Engineer: A tryptophan near the C-terminus marks the site on our target, a bacterial SRPBCC family protein.

Target sequence: MERFIQSKIKLDQTVEQTWKLISTPGMLEQVHPFCKENKVVFWGEQHEKKDLLIYLNGLEYYREFTSWNAFKGYELKIGKEKGKKSRVVWEISARQEKSELKITVFPYESDKISKLIYFWAFQFYIRPLLKRYLNNVLKGIKWHLDKNEKVPRNQFGTHPWFS

Starting nanobody: QVQLVESGGGLVQAGGSLRLSCAASGRTSRLYSMGWFRQAPGKEREFVAAIILSDGRTYYADSVKGRFTISRDNAKNTVYLQMNSLKPEDTAVYYCAALLGSVLDLFDLNGYDYWGQGTQVTVSS

Here is the predicted structure of the unmutated complex.
């Protein structure tokens, strides 16, 4: 059974406006409160896309897209260049004339430690911190869509992994 | 920007003890964890132990649990690995590693950001 963390936010913008934002290369610099830089590595057709997310504390994660469905969302793997990757799904839903954005993270689960140790780490450390992270990213997207302004760094608080 | 220097390795008889030290210097304030990996000849580098620097929580590989203890001295930016009841199977180069990031990377050797040069531990039968 694959563990996941999920969060969603109601947006006042249309599906088309939301898609235009989240599909724009480099957009994490505008919306992501923990992003220092968002550099494109390559940006091809469909899912042939890869970028670099540099967090405020210097942590460097690559995003390698694995599916791309215009106006509906995309799927990617994220992690350190040579490290294990977590799977992430971004989904846009229509809400009458508006939209809703959902982000789901399936964290990498090591097979090198006991399942009991991993269960406790997931329940007490991974889940709460990833939930907080996803909430902040979603709030950043709403902030930017509503205000047409760059999200200030740490606008919704700091994060022990990324700030 | 972080440098790690191990010490304390050596030759010891089975059943003996050794204490490894790893001193961190440079921009250490953003480190999430420090830990130890080891590599025996002809084998892949494997996780041994890690400590979360903010709260002191520890994690161990099953093969060393109960025999090894990781600890820290934050004032000295140093972590220690106390190795007791040593076995010939513990013979390896022991590497200190430091992690910028999160528990998601804690057990993935390819996810660690900074590595020491390694110190040899040899356990004779």
């Amino acid at each position: 059974m694959e563990r996941f963390i999920q969060s969603k936010i109601k947006l006042d913008q249309t599906v088309e406006q939301t898609w235009k934002l989240i599909s724009t290369p480099g957009m994490l610099e505008q919306v992501h409160p923990f992003c220092k830089e968002n550099k494109v590595v390559f940006w091809g057709e469909q899912h042939e896309k890869k970028d670099l997310l540099i967090y405020l504390n210097g942590l460097e994660y690559y995003r390698e897209f694995t599916s791309w469905n215009a106006f509906k969302g995309y799927e990617l793997k994220i992690g350190k260049e040579k490290g294990k990757k977590s799977r992430v799904v971004w989904e846009i839903s229509a809400r009458q004339e508006k939209s809703e954005l959902k982000i789901t993270v399936f964290p990498y689960e090591s097979d090198k430690i006991s399942k009991l140790i991993y269960f406790w780490a997931f329940q007490f450390y991974i889940r709460p911190l990833l939930k907080r992270y996803l909430n902040n990213v979603l709030k950043g997207i709403k902030w930017h869509l509503d205000k047409n302004e760059k999200v200030p760094r740490n606008q919704f608080g700091t994060h022990p992994w990324f700030s | 920007q972080v440098q790690l220097v191990e010490s304390g390795g050596g030759l010891v008889q089975a059943g003996g003890s050794l204490r490894l030290s790893c001193a961190a210097s440079g921009r250490t304030s953003r480190l999430y964890s420090m830990g130890w990996f080891r590599q025996a000849p002809g084998k892949e580098r494997e996780f041994v132990a890690a400590i979360i620097l903010s709260d002191g929580r520890t994690y161990y590989a099953d093969s060393v649990k109960g025999r090894f203890t990781i600890s820290r001295d934050n004032a000295k930016n140093t972590v220690y690995l106390q190795m007791n009841s040593l076995k010939p199977e513990d013979t390896a180069v022991y590497y200190c590693a430091a992690l910028l990031g999160s528990v998601l990377d804690l057990f993935d050797l390819n996810g660690y950001d900074y590595w020491g040069q390694g110190t040899q531990v040899t356990v004779s039968s």

Analyst: That is target Trp161, numbering each chain sequentially rather than by an antibody scheme. All structures and outcomes here are computed, not measured. Each candidate is compared with the parent sequence, the best design so far.

Engineer: Is the V103I candidate, in CDR3, predicted to bind less or more avidly?

Analyst: More avidly, so it is carried forward. Like valine, isoleucine rests against target Tyr125, Ile126 and Trp161, and its extra carbon may fill that hydrophobic patch better. Binder Phe107 also gains contact with target Ser110.

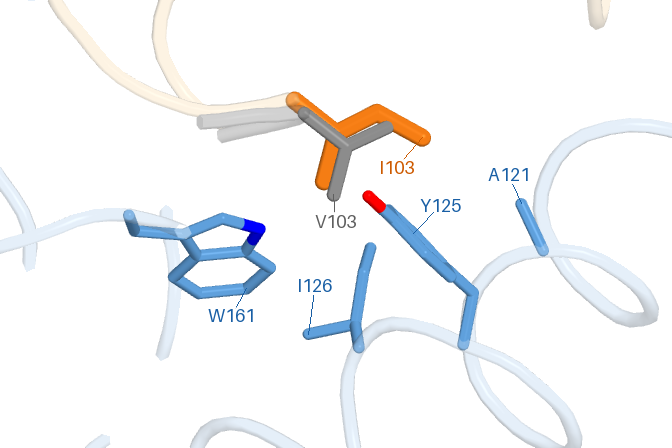
V103I is shown with the old side chain gray, the new one orange, and target Ala121, Tyr125, Ile126 and Trp161 blue. Only one of the repeated predictions is pictured each time, with dashes for its possible hydrogen bonds; the description keeps to bonds found in a majority of the models.

Engineer: True or false: Y32W+N110Y+D113R, across CDR1 and CDR3, would favor binding.

Analyst: False; it is predicted to disfavor binding greatly. In the parent, binder Tyr32 meets target Tyr125 and Trp161, Asn110 touches target Lys82, and Asp113 forms a salt bridge with target Lys80. The candidate cannot be placed reliably. Arginine facing lysine could be repulsive, but that substitution is not isolated.

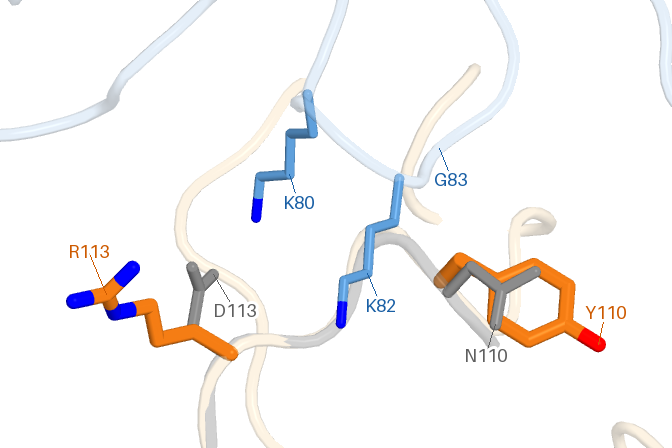
N110Y and D113R are laid onto the earlier pose beside target Lys80, Lys82 and Gly83.

Engineer: How would binding shift with R30S+L106A+N110D, in the same loops?

Analyst: It is expected to strengthen, and all three join the parent sequence. Binder residue 30 loses its hydrogen bond to the backbone of target Asn57, residue 106 still has no lasting contact, and residue 110 stays against target Lys82, where a negative charge may help. Binder Asp108 switches its hydrogen bond from the target's Lys84 backbone to its Tyr108, while binder Phe47 and Leu104 gain packing. No single substitution can take the credit.

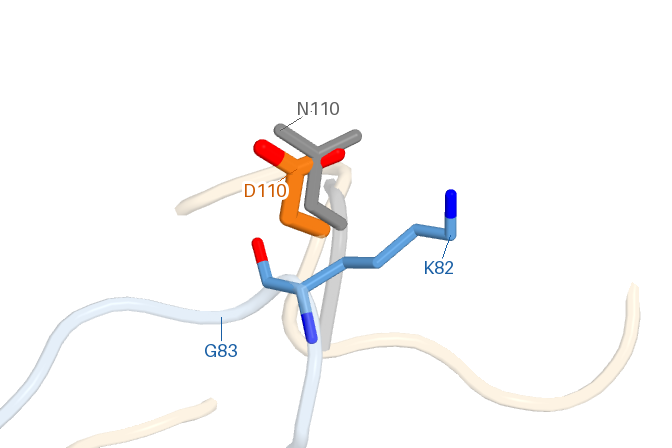
N110D is shown with target Lys82 and Gly83.

Engineer: What happens to affinity when D108S is introduced into CDR3?

Analyst: Predicted affinity falls sharply. The aspartate forms a salt bridge with target Lys112 and hydrogen-bonds to target Tyr108. Serine bonds instead to the target's Tyr108 backbone and Tyr118, with the binder sitting differently. The charge seems to help anchor the loop, despite target Asp111 nearby.

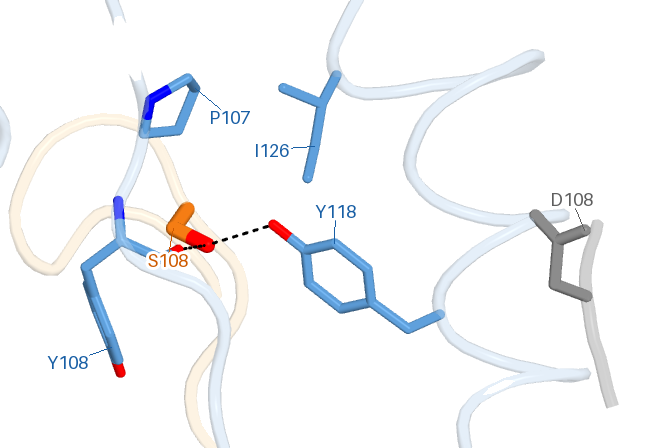
D108S is shown near target Tyr108 and Tyr118, with the old binder laid onto the new pose.

Engineer: Does binding get worse or better with I103F?

Analyst: Better, by prediction, and Phe103 is kept. The ring retains target Ile126 and Trp161 and reaches target Tyr118 and Ala121, suggesting the patch has room for a larger, aromatic group. Binder Ser102 gains a hydrogen bond to target Tyr61, and binder Leu104 and Phe107 add packing, although Asp110 leaves target Lys82.

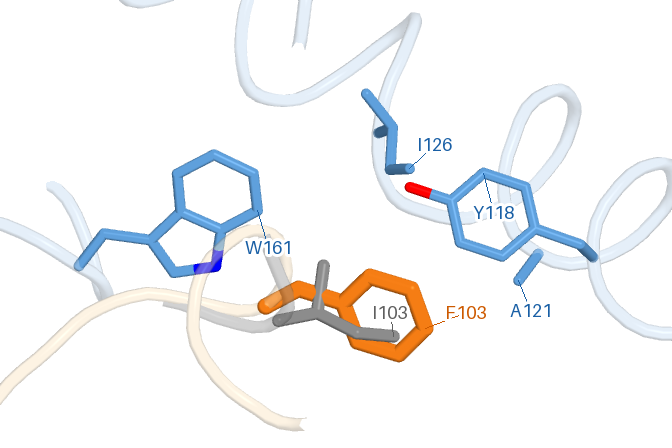
I103F is shown among target Tyr118, Ala121, Ile126 and Trp161.

Engineer: Does Y59W+L100W+S102W, across CDR2 and CDR3, bind less or more avidly?

Analyst: Far less avidly, as modelled. Tyr59 lies against target Ile113 and Ile117, Leu100 against target Leu59, and Ser102 bonds to target Tyr61. With three tryptophans, no dependable arrangement emerges. Crowding is plausible, but its source is unclear.

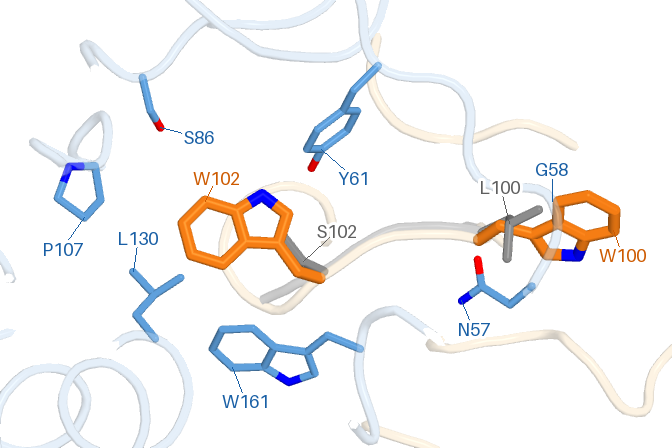
S102W and L100W are shown with target Asn57, Tyr61, Leu130 and Trp161.

Engineer: True or false: R57W, in CDR2, would favor binding.

Analyst: False; computed binding is much weaker. Arginine lies against target Tyr125, whereas tryptophan meets target Ala121. Framework Phe47 loses target Lys112 and Ile113, and Phe103 loses target Trp161, so accommodating the rigid ring may disturb packing elsewhere.

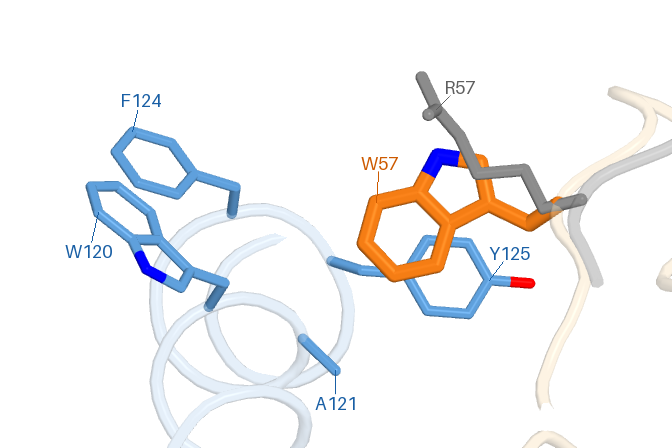
R57W is shown with target Trp120, Ala121, Phe124 and Tyr125.

Engineer: How would binding shift if CDR3 took on L99S+S102R+D113G?

Analyst: It is predicted to weaken greatly, with no trustworthy placement of the binder. Leu99's packing and Asp113's salt bridge both involve target Lys80, and both side chains are stripped back, while a long cation replaces the serine bonded to target Tyr61. Any of these could contribute.

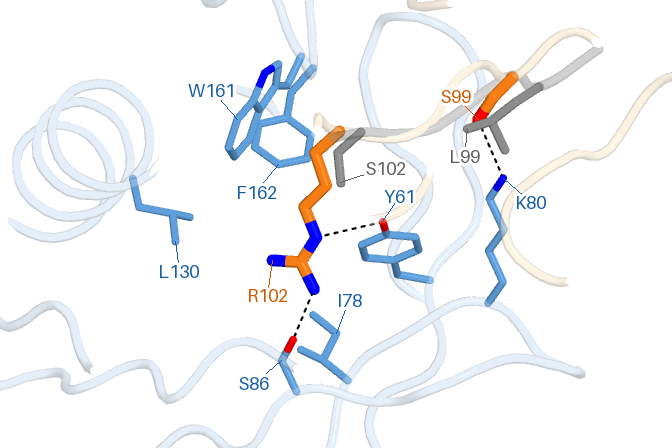
S102R and L99S are shown with target Tyr61, Lys80 and Trp161.

Engineer: What happens to affinity with F107L, in CDR3?

Analyst: Modelled affinity falls steeply. Phenylalanine spans target Ser110, Lys112, Ile113 and Tyr118. Leucine packs against only the last two, though its backbone bonds to target Ser110. Binder Phe47, Tyr59 and Leu104 also lose contacts, suggesting that the broad ring supports the surrounding fit.

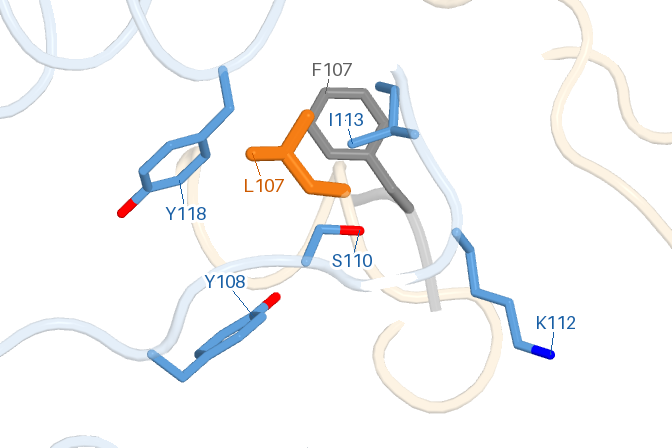
F107L is shown with target Ser110, Lys112, Ile113 and Tyr118.

Engineer: Is binding worse or better with F107Y?

Analyst: Much worse, the prediction says. Only a hydroxyl is added, yet the complex has no convincing geometry. The niche by target Ile113 and Tyr118 may lack room or a partner for that polar group, though no new contacts are available to confirm this.

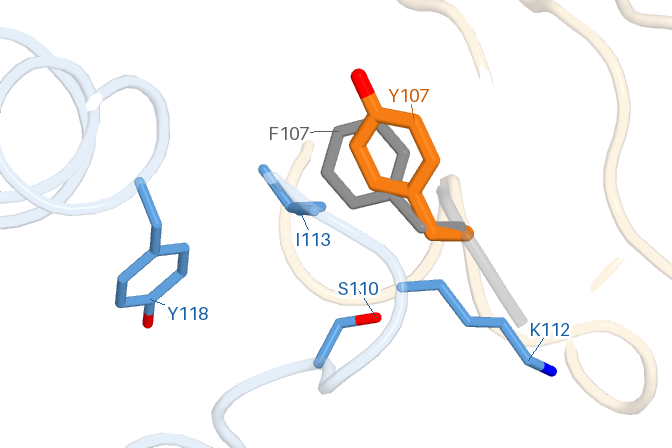
F107Y is shown beside target Ser110, Lys112, Ile113 and Tyr118.

Engineer: Would G101T+S102E+F103I, all in CDR3, bind less or more avidly?

Analyst: Far less avidly, by computation. The binder is repositioned, Thr101 and Glu102 find no stable partners, and Ile103 merely grazes target Lys80. Ser102's bond to target Tyr61 and Phe103's hydrophobic contacts are gone, but the substitutions' effects cannot be separated.

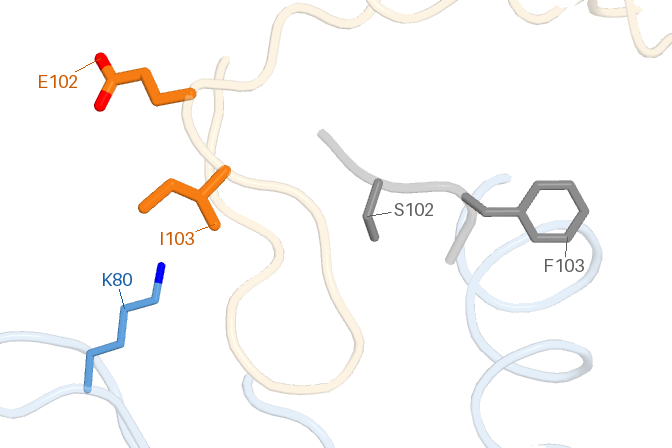
F103I and S102E are shown with target Lys80, the old binder laid onto the new pose.

Engineer: True or false: F103V would favor binding.

Analyst: False; it is expected to disfavor binding strongly. Valine touches target Tyr125, Ile126 and Trp161 but misses Tyr118 and Ala121, and Ser102's bond to target Tyr61 disappears. The order of valine, isoleucine, then phenylalanine fits a patch that rewards fuller hydrophobic coverage.

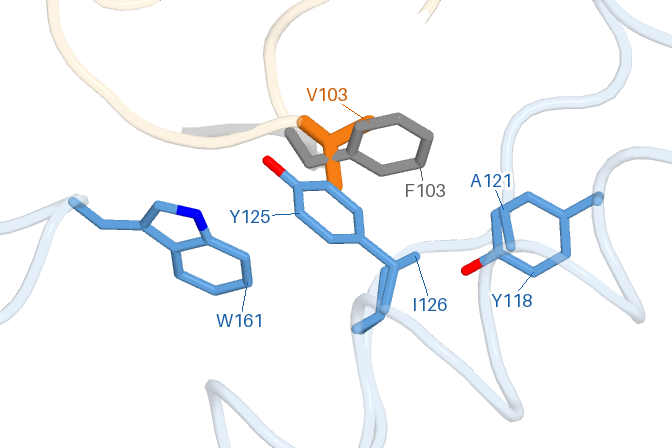
F103V is shown among target Tyr118, Ala121, Tyr125, Ile126 and Trp161.

Engineer: How would binding shift with S30I+D55S+F107Y, one in each CDR?

Analyst: It would weaken greatly, as modelled. Binder positions 30 and 55 make little or no contact before or after. Tyr107 keeps only target Ile113, while binder Phe47 and Arg57 lose their packing. F107Y is the likeliest cause, since it does comparable harm alone.

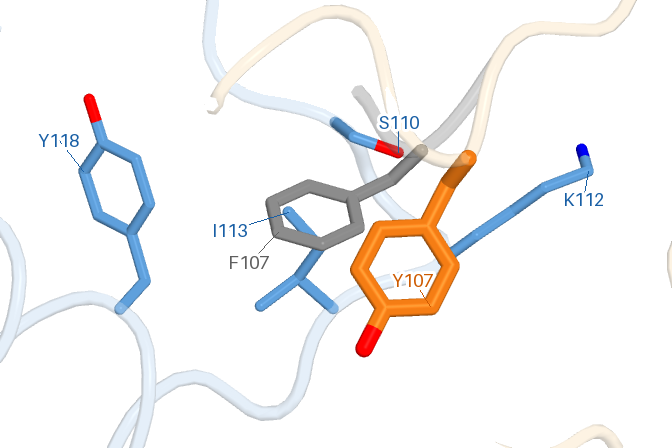
F107Y is shown in this candidate with target Ser110, Lys112, Ile113 and Tyr118.

Engineer: What happens to affinity when Y32W enters CDR1 alone?

Analyst: Predicted affinity falls. Tryptophan keeps target Trp161 and adds target Tyr125 and Pro160, but Leu104 loses target Trp161 and Asp105 loses target Lys80. The larger ring may gain its contacts at CDR3's expense.

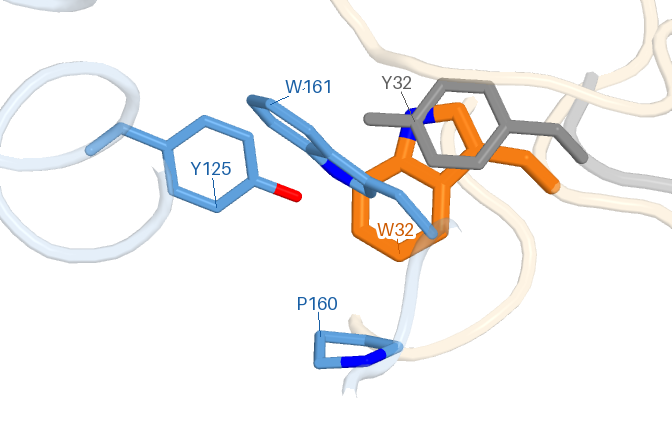
Y32W is shown with target Tyr125, Pro160 and Trp161.

Engineer: Does binding get worse or better with Y32F+D55W+S102M, across all three loops?

Analyst: Far worse, by prediction. The binder adopts another orientation, with Phe32 leaving target Trp161 for Ala121 and Tyr125, and Trp55 newly reaching target Trp120 and Ala121. Met102 touches target Tyr61 without serine's hydrogen bond. The added hydrophobic contact apparently cannot replace the original fit.

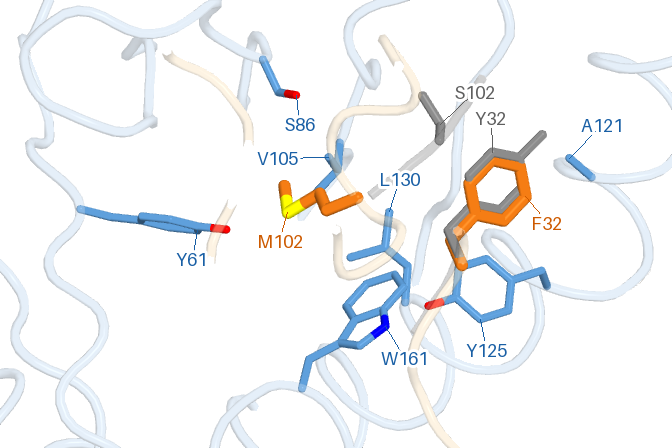
S102M and Y32F are shown near target Tyr61, Tyr125 and Trp161, with the old binder laid onto the new pose.

Engineer: Does the D108Y candidate bind less or more avidly?

Analyst: Much less avidly, in the computed ranking. Tyrosine hydrogen-bonds to the backbones of target Glu109 and Asp111 and touches target Lys112, but the salt bridge is gone. Serine loses it too, which strengthens the case for a negative charge here.

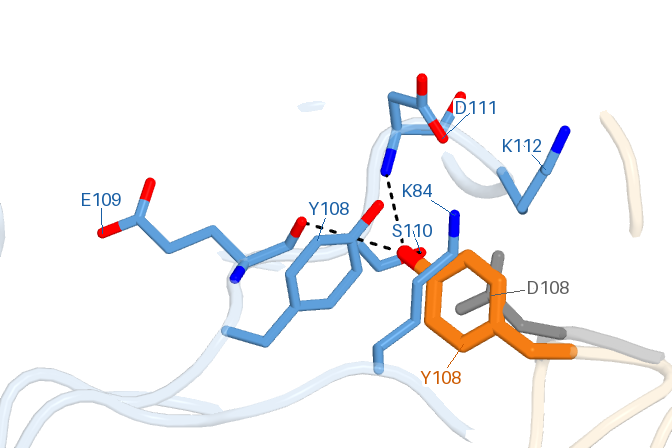
D108Y is shown with target Lys84, Tyr108, Glu109, Asp111 and Lys112.

Engineer: True or false: L104Y+F107Y+G111L, in CDR3, would favor binding.

Analyst: False; predicted binding is far poorer, and the binder's position is unresolved. In the parent, Leu104 nestles against target Pro107, Ile126 and Trp161, and Gly111's backbone bonds to target Lys80. Extra bulk could upset either, but F107Y alone may suffice to explain the loss.

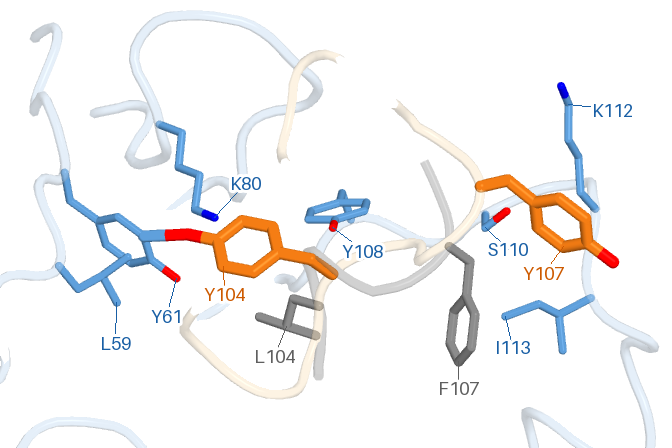
L104Y and F107Y are shown with target Tyr61, Lys80, Tyr108 and Ile113.

Engineer: How would binding shift with D113E, in CDR3?

Analyst: It is expected to weaken. Glutamate preserves the salt bridge with target Lys80, and Leu100 even gains target Gly58, so the contacts do not explain the decline.

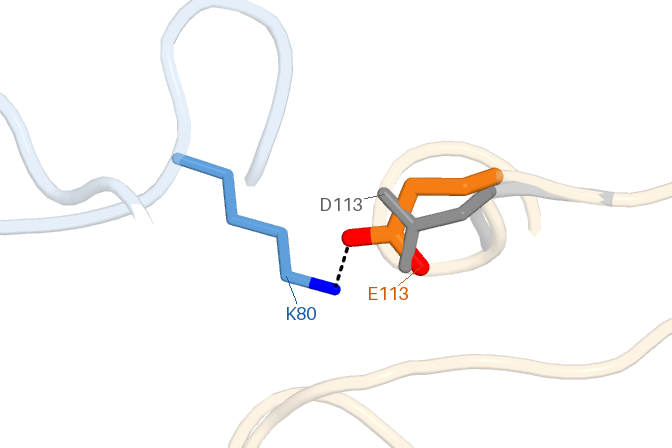
D113E is shown with target Lys80.

Engineer: Which design comes out best overall?

Analyst: The one carrying R30S+V103F+L106A+N110D, predicted to bind far better than the start, with a confidently modelled interface.

Its sequence: QVQLVESGGGLVQAGGSLRLSCAASGRTSSLYSMGWFRQAPGKEREFVAAIILSDGRTYYADSVKGRFTISRDNAKNTVYLQMNSLKPEDTAVYYCAALLGSFLDAFDLDGYDYWGQGTQVTVSS

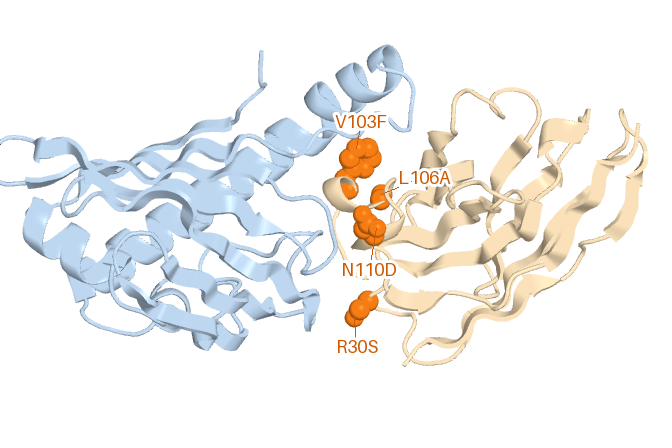
The whole final complex is shown with the target pale blue, the binder pale orange, and side chains that differ from the start as orange spheres.

Engineer: What does this target want from a binder?

Analyst: The predictions favor a CDR3 that combines hydrophobic packing with acidic side chains. Binder position 103 does best as phenylalanine, covering target Tyr118, Ala121, Ile126 and Trp161, with binder Leu104 alongside. Position 107 prefers phenylalanine to leucine or tyrosine. Binder Asp108, Asp110 and Asp113 pair with target Lys112, Lys84 and Lys80 respectively, and single substitutions support aspartate at 108 and 113. Binder Ser102 and Asp105 hydrogen-bond to target Tyr61, though neither is tested alone.

The predictions disfavor neutralizing binder Asp108, lengthening Asp113, or replacing Tyr32 or Arg57 with tryptophan. Extra bulk appears useful where it fills the hydrophobic patch and largely preserves the neighboring contacts.